# Shaping a nanobody against a DUF4327 protein

The target was a DUF4327 domain-containing protein from Nostocales, an order of cyanobacteria. Its binding site was an acidic surface of helix, loop and strand, with several hydrophobic side chains among the charges.

Target sequence: MIQQVIHPMVKLQHNVQSLIESNIIKSDDKIWKIALLYGDEWQYWKQELLDFGFSTQDPIGDLLAVETWDDE

Starting nanobody (VHH): EVQLVESGGGLVQAGGSLRLSCAASGSYTLSSNLRWYRQAPGKQRELVASIASNGRTLYVDSVKGRFTISRDNAENTLYLQMNSLKPEDTAVYYCWDREDELSDIDYWGQGTQVTVSS

Co-folded model of the target and the binder:
């Protein structure tokens, strides 16, 4: 089943989970490691993270634990 | 000196409800980015819920639909409404405040114990 609509943060979570499964990053690494891997694409993800109160100093595990991204 | 103080914890039966509060001491105004974390015995501290200045909220999978994070700016207080509690929710709950989004300084409360019996 292909997801028809993917929240940007859910898409990010999926990509990050894949990096963990490949042993490229760990859940206790800080989010800035993702920023280094994404380069110019990071500007988009950074804005979404900031809108939810995340920063580059937060652990990746906190990002992955989120189930609900409420835009209300 | 900033001190965050949690309250509202206690012992409750599964299916019950609790409302946690977090207030700052002195003249400190809670920042724009507030969170609840929890730590069960033998486990690492984990995110529960977060509320940002624009009102956006987020929740982790284990509490989705059961917990509600909110804040009251007039009372300078952060809340966590916890419904349909389960034994796996047993933990020390901490409020968290990042002083400024450009700062490396985080403030933590000392925690309030929540125990959910089966």
């Amino acid at each position: 089943m292909i997801q028809q609509v993917i929240h940007p943060m859910v898409k990010l979570q999926h990509n990050v989970q894949s990096l963990i499964e490949s042993n490229i990053i760990k859940s206790d690494d800080k989010i800035w490691k993702i920023a280094l891997l994404y380069g110019d694409e990071w500007q988009y993800w950074k804005q979404e993270l900031l809108d939810f109160g995340f920063s580059t100093q937060d652990p990746i595990g906190d990002l992955l634990a989120v189930e609900t991204w409420d835009d209300e | 000196e900033v001190q965050l103080v949690e309250s509202g914890g206690g012992l409750v039966q599964a299916g019950g409800s609790l409302r946690l509060s977090c207030a700052a001491s002195g003249s400190y105004t809670l920042s724009s980015n507030l969170r609840w974390y929890r730590q069960a015995p033998g486990k690492q501290r984990e995110l529960v819920a977060s509320i940002a200045s624009n009102g956006r909220t987020l929740y982790v999978d284990s509490v989705k639909g059961r917990f509600t994070i909110s804040r009251d700016n007039a009372e300078n207080t952060l809340y966590l409404q916890m419904n349909s509690l389960k034994p796996e929710d047993t933990a020390v709950y901490y409020c968290w405040d990042r002083e400024d989004e450009l700062s490396d300084i985080d403030y933590w409360g000392q925690g309030t114990q929540v125990t959910v019996s089966s």

Residues are numbered sequentially along each chain, not by an antibody scheme. All structures and binding effects here were computed rather than measured, so they are plausible estimates at best.

At the start, the binder's second complementarity-determining region (CDR2) ran along the target strand from Glu67 to Asp70 and covered target Phe52. CDR1 and CDR3 each offered an arginine to target Asp58, while the framework met target Asp62, Ala65 and Glu67. Each round mutated the best design so far, called the parent.

## Round 1: R98K

Binder Arg98, in CDR3, formed a salt bridge with target Asp58 and a hydrogen bond with target Ser55. The lysine variant underperformed in silico and was dropped. Its complex could not be modelled reliably. Lysine keeps the charge, so arginine's reach or hydrogen-bonding geometry may have mattered.

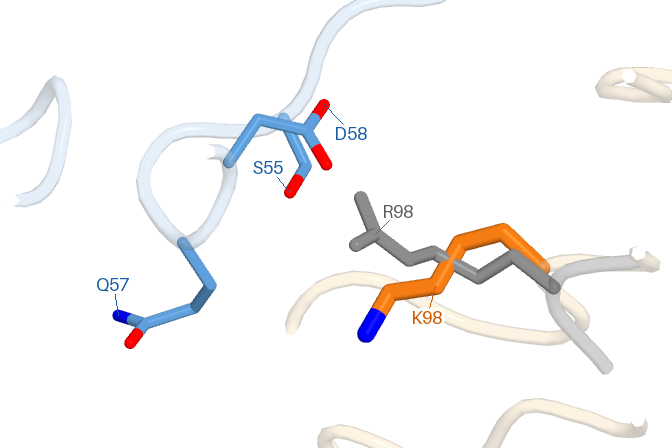
R98K near target Ser55, Gln57 and Asp58, with the old side chain in gray, the new one in orange and target residues in blue. Dashes in these pictures mark polar contacts in a single prediction; some don't hold up in repeat predictions, and the text doesn't count them.

## Round 2: W96N

In the binder's CDR3, Trp96 only grazed target Asp58. Asparagine scored level with the parent, which was retained. It made no lasting contact, and the pose shifted. Binder Arg98 gained packing on target Ser55, Gln57 and Asp58, while binder Ala52 left target Phe52 and binder Tyr59 lost its backbone bonds to the target strand. These changes may have offset each other.

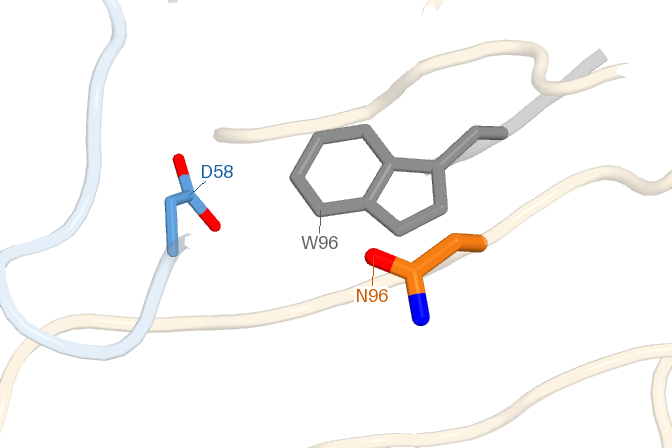
W96N beside target Asp58.

## Round 3: L58A

Binder Leu58, in CDR2, lay against a hydrophobic patch of target Phe52, Phe54, Val66 and Trp69. Alanine came out ahead in the prediction, and this design became the parent. Ala58 reached only Val66 and Trp69 of that patch. Leucine may have been too bulky to let the neighboring backbone settle comfortably against the target, a reminder that more contact need not mean a better fit.

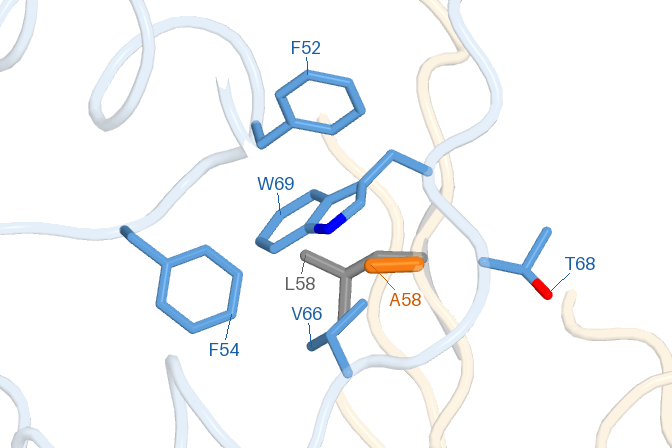
L58A among target Phe52, Phe54, Val66 and Trp69.

## Round 4: L30F and D104P

Binder Leu30, in CDR1, had no stable target contact, while Asp104, in CDR3, rested on target Gln57. The pair scored below the parent and was discarded. Neither new residue engaged the target, although binder Leu47 gained packing on target Phe54. Proline may have distorted CDR3, but its effect was not separated from that of L30F.

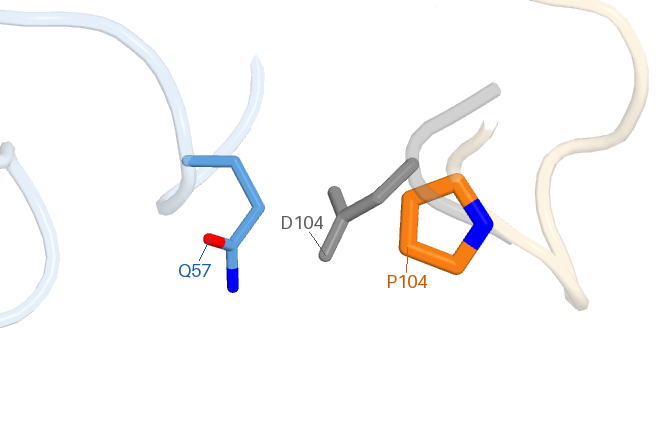
D104P next to target Gln57.

## Round 5: N33Q and N54H

Binder Asn33, in CDR1, sat against target Gly53, and Asn54, in CDR2, hydrogen-bonded to the backbone of target Asp51. The variant was expected to be a weaker binder and was not kept. Gln33 preserved the packing, but His54 lost the hydrogen bond and merely brushed target Glu72. That loss is a plausible cause, though either mutation could have contributed.

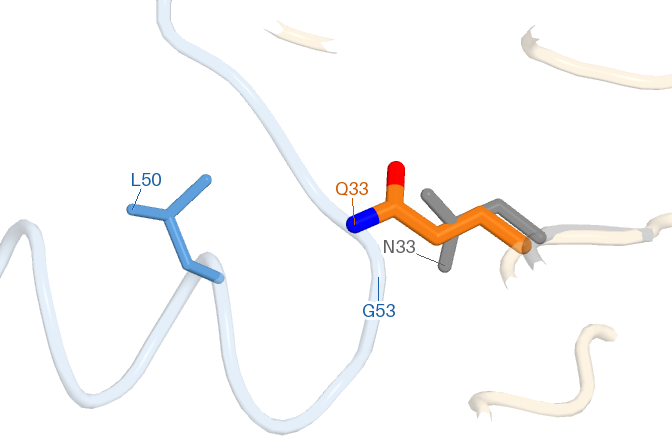
N33Q near target Leu50 and Gly53.

## Round 6: R56T and T57A

In CDR2, binder Arg56 lay across target Asp51, Phe52 and Asp71, forming a salt bridge with Asp51. Its neighbor Thr57 hydrogen-bonded to target Asp70 through both backbone and side chain. The double mutant fell far behind in the prediction and was rejected. No dependable pose emerged, perhaps because removing adjacent polar side chains left CDR2 poorly anchored.

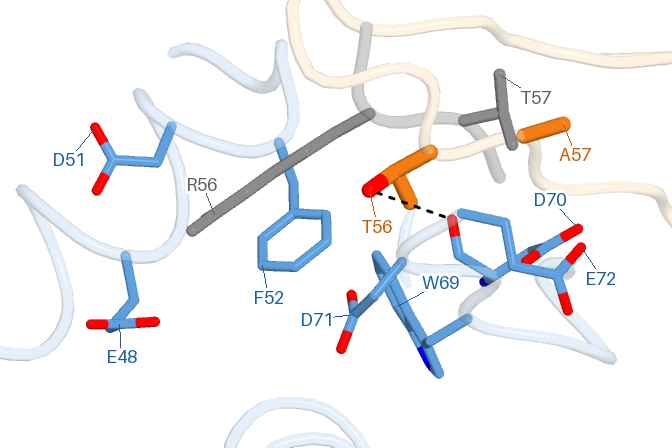
R56T and T57A with target Asp51, Phe52, Asp70 and Asp71.

## Round 7: A52G and A58L

Both binder alanines sat in CDR2, Ala52 touching target Phe52 and Ala58 touching target Val66 and Trp69. This variant scored far below the parent, which stayed in place. Its position on the target was uncertain. Glycine removes a methyl group and loosens the backbone, which may have compounded the reversal of round 3.

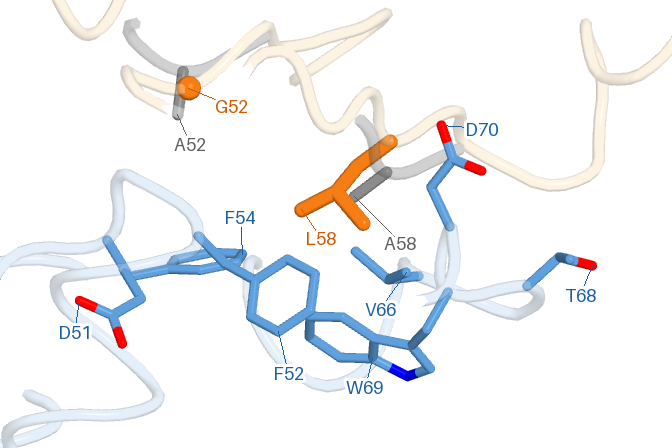
A52G and A58L near target Phe52, Phe54, Val66 and Trp69.

## Round 8: R56K and R98N

Binder Arg56, in CDR2, was salt-bridged to target Asp51, while Arg98, in CDR3, held target Ser55 and Asp58. Replacing both gave a design that underperformed in silico and was set aside.

Lys56 kept the arginine's packing but moved its salt bridge to target Asp71, and Asn98 had no steady partner. Binder Asn33 gained a hydrogen bond to the backbone of target Gly53, and binder Leu47 met target Phe54. Given round 1, losing Arg98 probably contributed to the decline.

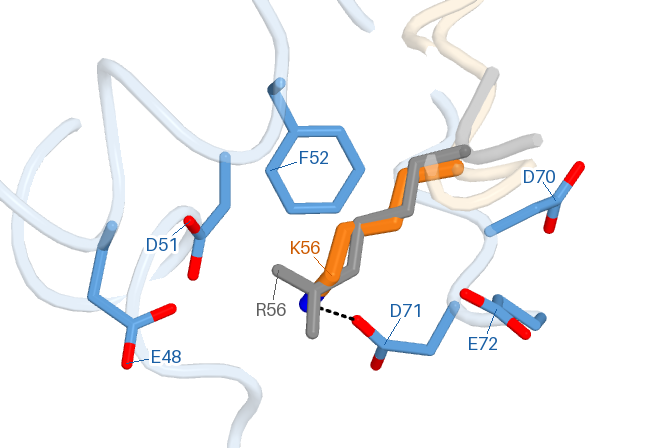
R56K among target Asp51, Phe52 and Asp71.

## Round 9: G55K

Binder Gly55, in CDR2, made only glancing contact with target Glu72. Lysine left the prediction essentially unchanged, and the parent stood. Lys55 found no consistent partner, suggesting that positive charge helps little on an acidic target unless it is well placed.

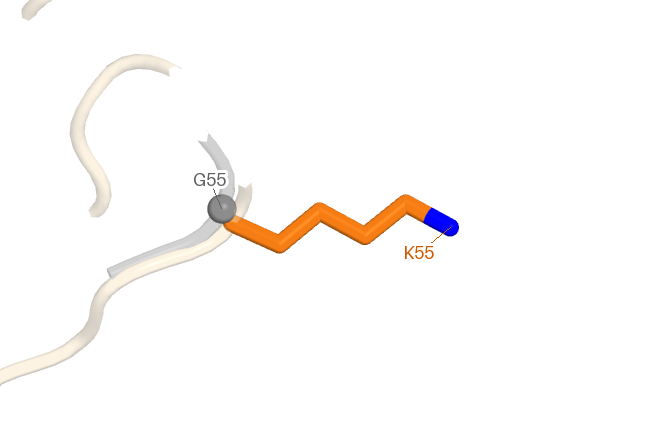
G55K, with no target residue close enough to be drawn.

## Round 10: G55H and Y59H

In CDR2, binder Gly55 skimmed target Glu72, while Tyr59 made backbone hydrogen bonds with target Glu67 and Thr68 and leaned on Thr68. The histidine pair scored on a par with the parent and was not adopted. His55 remained marginal, and His59 lost the packing but kept the backbone bonds. Such strand pairing apparently did not require a tyrosine ring.

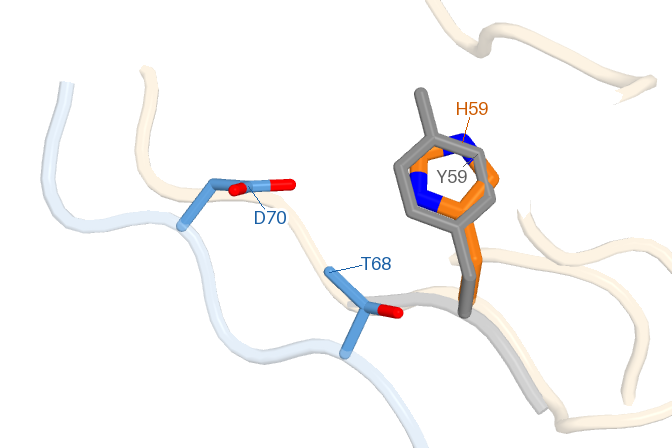
Y59H beside target Thr68 and Asp70.

## Round 11: L34Q and L102D

Neither binder Leu34, in CDR1, nor Leu102, in CDR3, contacted the target consistently. The double mutant outperformed the parent in silico and replaced it. Gln34 stayed out of the interface, whereas Asp102 formed a salt bridge with target Lys46 and packed against target Leu50.

The new charge pair is a tempting explanation, but the mutations were not tested apart. Simply exchanging either leucine for a more polar residue might have changed how the loops sat.

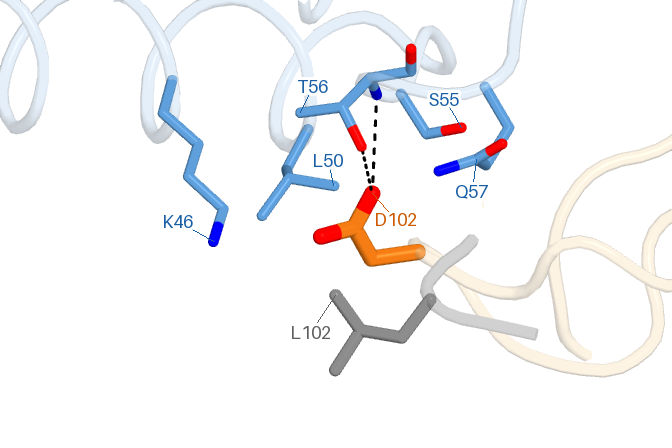
L102D, with the old binder laid onto the new pose, near target Lys46, Leu50, Ser55 and Thr56.

## Round 12: T57M

In this parent, binder Thr57 of CDR2 paired with target Asp70 through a backbone hydrogen bond. Methionine came out about even in the prediction, so threonine stayed. Met57 kept the bond and added packing on the same aspartate. As at binder position 59, the main chain seemed to do the essential work.

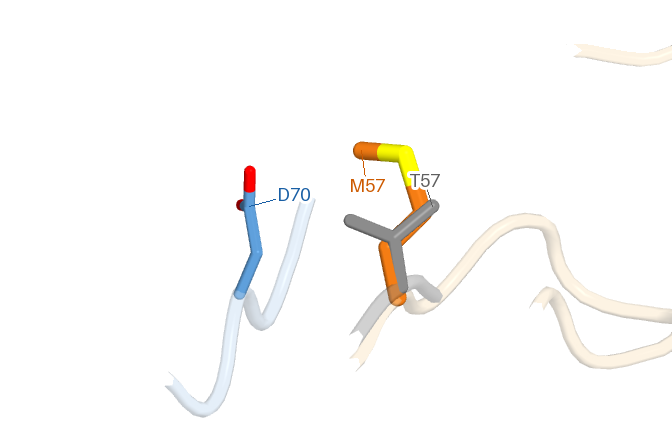
T57M against target Asp70.

## Round 13: E101I

Binder Glu101, in CDR3, lightly touched target Leu50 and Ser55. The isoleucine variant was expected to bind about as well as the parent and was not carried forward. Ile101 settled against target Leu50, a sensible hydrophobic match that was perhaps too peripheral to matter.

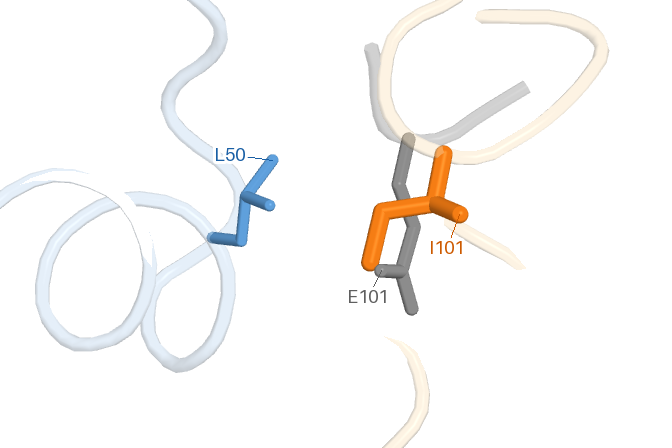
E101I beside target Leu50.

## Round 14: Y59N and D102R

Binder Tyr59, in CDR2, paired with the target strand and rested on target Thr68, while Asp102, in CDR3, engaged target Lys46 and Leu50. The prediction hardly moved, and the parent was kept.

Asn59 preserved the backbone pairing, and Arg102 only grazed target Leu50. Binder Arg98 gained a hydrogen bond to the backbone of target Gly53, while binder Arg35 and Tyr37 lost packing on target Phe54 and Asp62, respectively. Tolerance of a charge reversal suggested that the bridge to target Lys46 was dispensable.

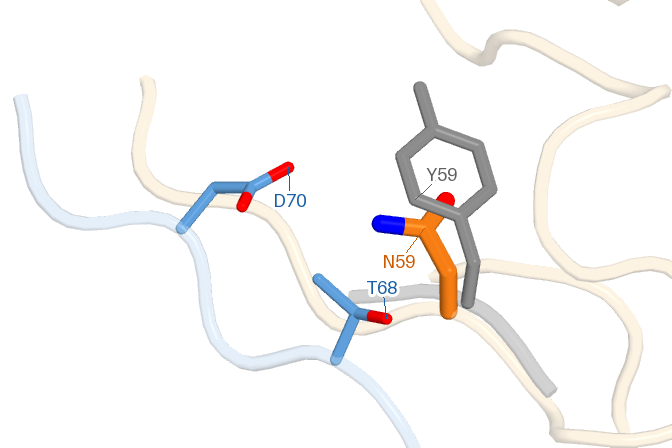
Y59N near target Thr68 and Asp70.

## Round 15: D102Y

Binder Asp102, the CDR3 partner of target Lys46 and Leu50, was now changed alone. Tyrosine matched the parent in silico and was not retained. It lost the salt bridge and scarcely reached target Leu50, while binder Arg56 gained a bridge to target Asp71. Either that gain compensated, or the advance in round 11 owed little to aspartate's charge.

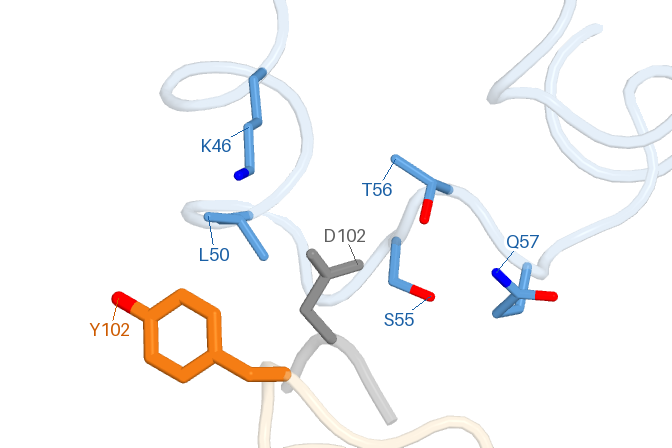
D102Y with target Lys46, Leu50, Ser55 and Thr56.

## Round 16: R98Q and E101Q

Within CDR3, binder Arg98 bonded to target Ser55 and Asp58, and Glu101 brushed target Leu50 and Ser55. The glutamine pair came out behind in the prediction and was dropped.

Gln98 kept only a faint contact with target Ser55, while Gln101 hydrogen-bonded to the backbone of target Leu50. Binder Arg35 and Tyr37 lost the same packing as in round 14. A decline had again accompanied the removal of Arg98, making it the likelier cause.

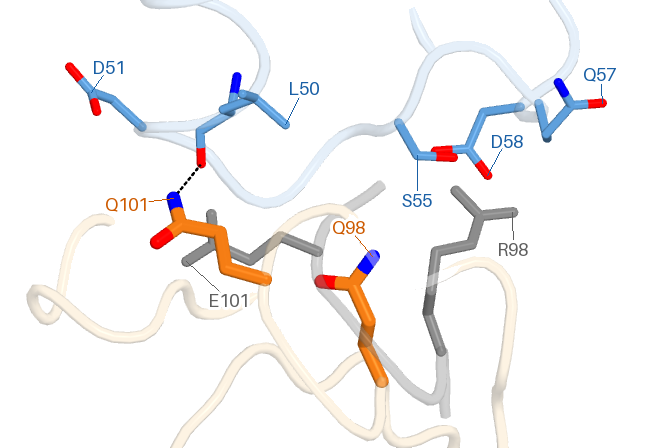
R98Q and E101Q near target Leu50, Ser55 and Asp58.

## Round 17: T29I and A58L

Binder Thr29, in CDR1, had no regular target contact, and Ala58, in CDR2, touched target Val66 and Trp69. The variant scored below the parent and was discarded. Ile29 stayed unengaged, Leu58 again extended to target Phe52 and Phe54, and binder Arg98 gained packing on target Ser55. The result fitted the crowding proposed in round 3, although T29I may have played a part.

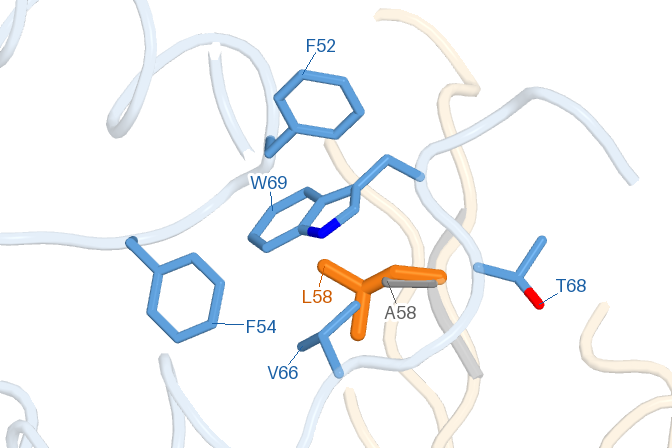
A58L among target Phe52, Phe54, Val66 and Trp69.

## Round 18: A52Y and D102T

Binder Ala52, in CDR2, sat on target Phe52, and Asp102, in CDR3, met target Lys46 and Leu50. Expected to be a much weaker binder, this design was rejected.

Tyr52 spread over target Asp51, Phe52 and Gly53, while Thr102 disengaged. Binder Asn33 and Arg56 gained bonds to target Gly53 and Asp71, respectively, but binder Arg35 lost its packing on target Phe54. Since position 102 had tolerated other changes, a large ring in alanine's space is the main suspect, though it was not tested alone.

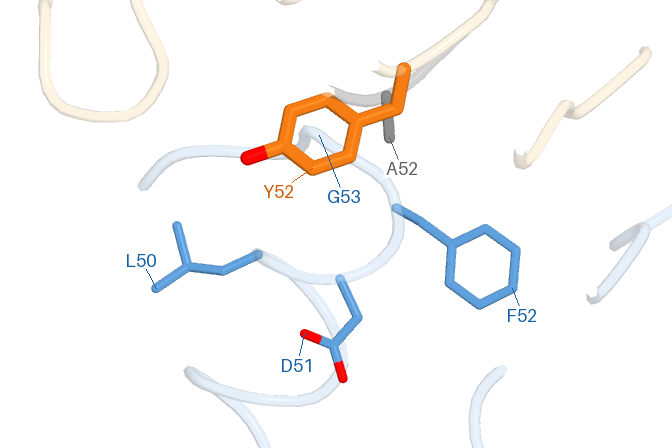
A52Y against target Asp51, Phe52 and Gly53.

## Round 19: S31G and D106T

Binder Ser31, in CDR1, and Asp106, in CDR3, both lacked steady target contacts. The pair scored above the parent and was carried forward.

Neither new residue engaged the target. Elsewhere, binder Asn33 gained a hydrogen bond to the backbone of target Gly53, binder Glu101 settled on target Leu50, and binder Arg98 traded its hydrogen bond with target Ser55 for packing. These contacts do not clearly explain the gain. Altered loop shape or reduced negative charge near an acidic target might have helped.

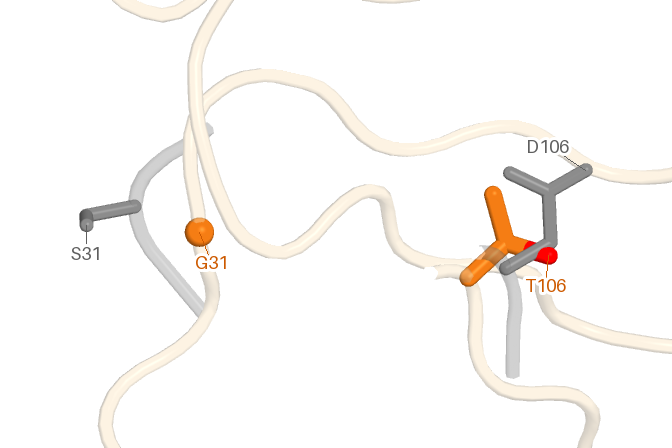
S31G and D106T, with no target residue near enough to be shown.

## The final design

The best design came from round 19 and carried S31G, L34Q, L58A, L102D and D106T. It far outperformed the starting nanobody in silico, and its interface was predicted with confidence.

Final sequence: EVQLVESGGGLVQAGGSLRLSCAASGSYTLGSNQRWYRQAPGKQRELVASIASNGRTAYVDSVKGRFTISRDNAENTLYLQMNSLKPEDTAVYYCWDREDEDSDITYWGQGTQVTVSS

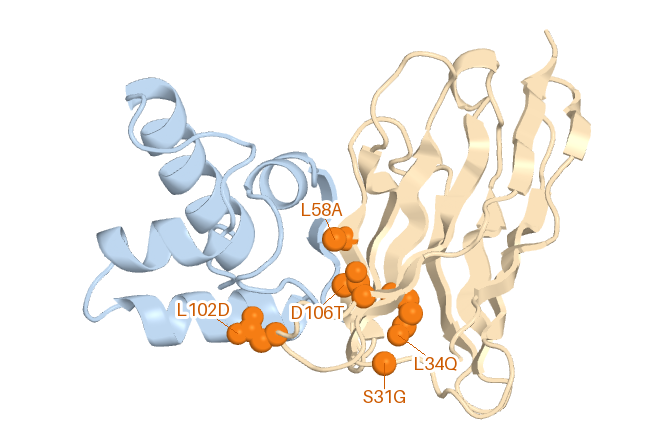
The final complex, with the target in pale blue, the binder in pale orange and side chains that differ from the start as orange spheres.

## What this target wants from a binder

The predictions favored a CDR2 with small side chains facing the target's hydrophobic patch: alanine at binder position 58 and probably at 52. Binder positions 57 and 59 paired with the target strand through their backbones and accepted varied side chains.

Around this core, the favored designs matched target acids with well-placed donors. Binder Arg98 paired with target Asp58, and even lysine was a poorer substitute. Binder Arg56 and Asn54 held target Asp51, though support for them came only from paired mutations. Binder Arg35, Tyr37 and Lys64 met target Asp58, Asp62 and Glu67, respectively, but were never varied. At the edge, binder positions 55, 101 and 102 showed no strict side-chain requirement.

The predictions argued against replacing binder Arg98 or restoring leucine at 58. Less directly, they disfavored glycine or tyrosine at 52, proline at 104, and shortening the side chains at 56 and 57 together.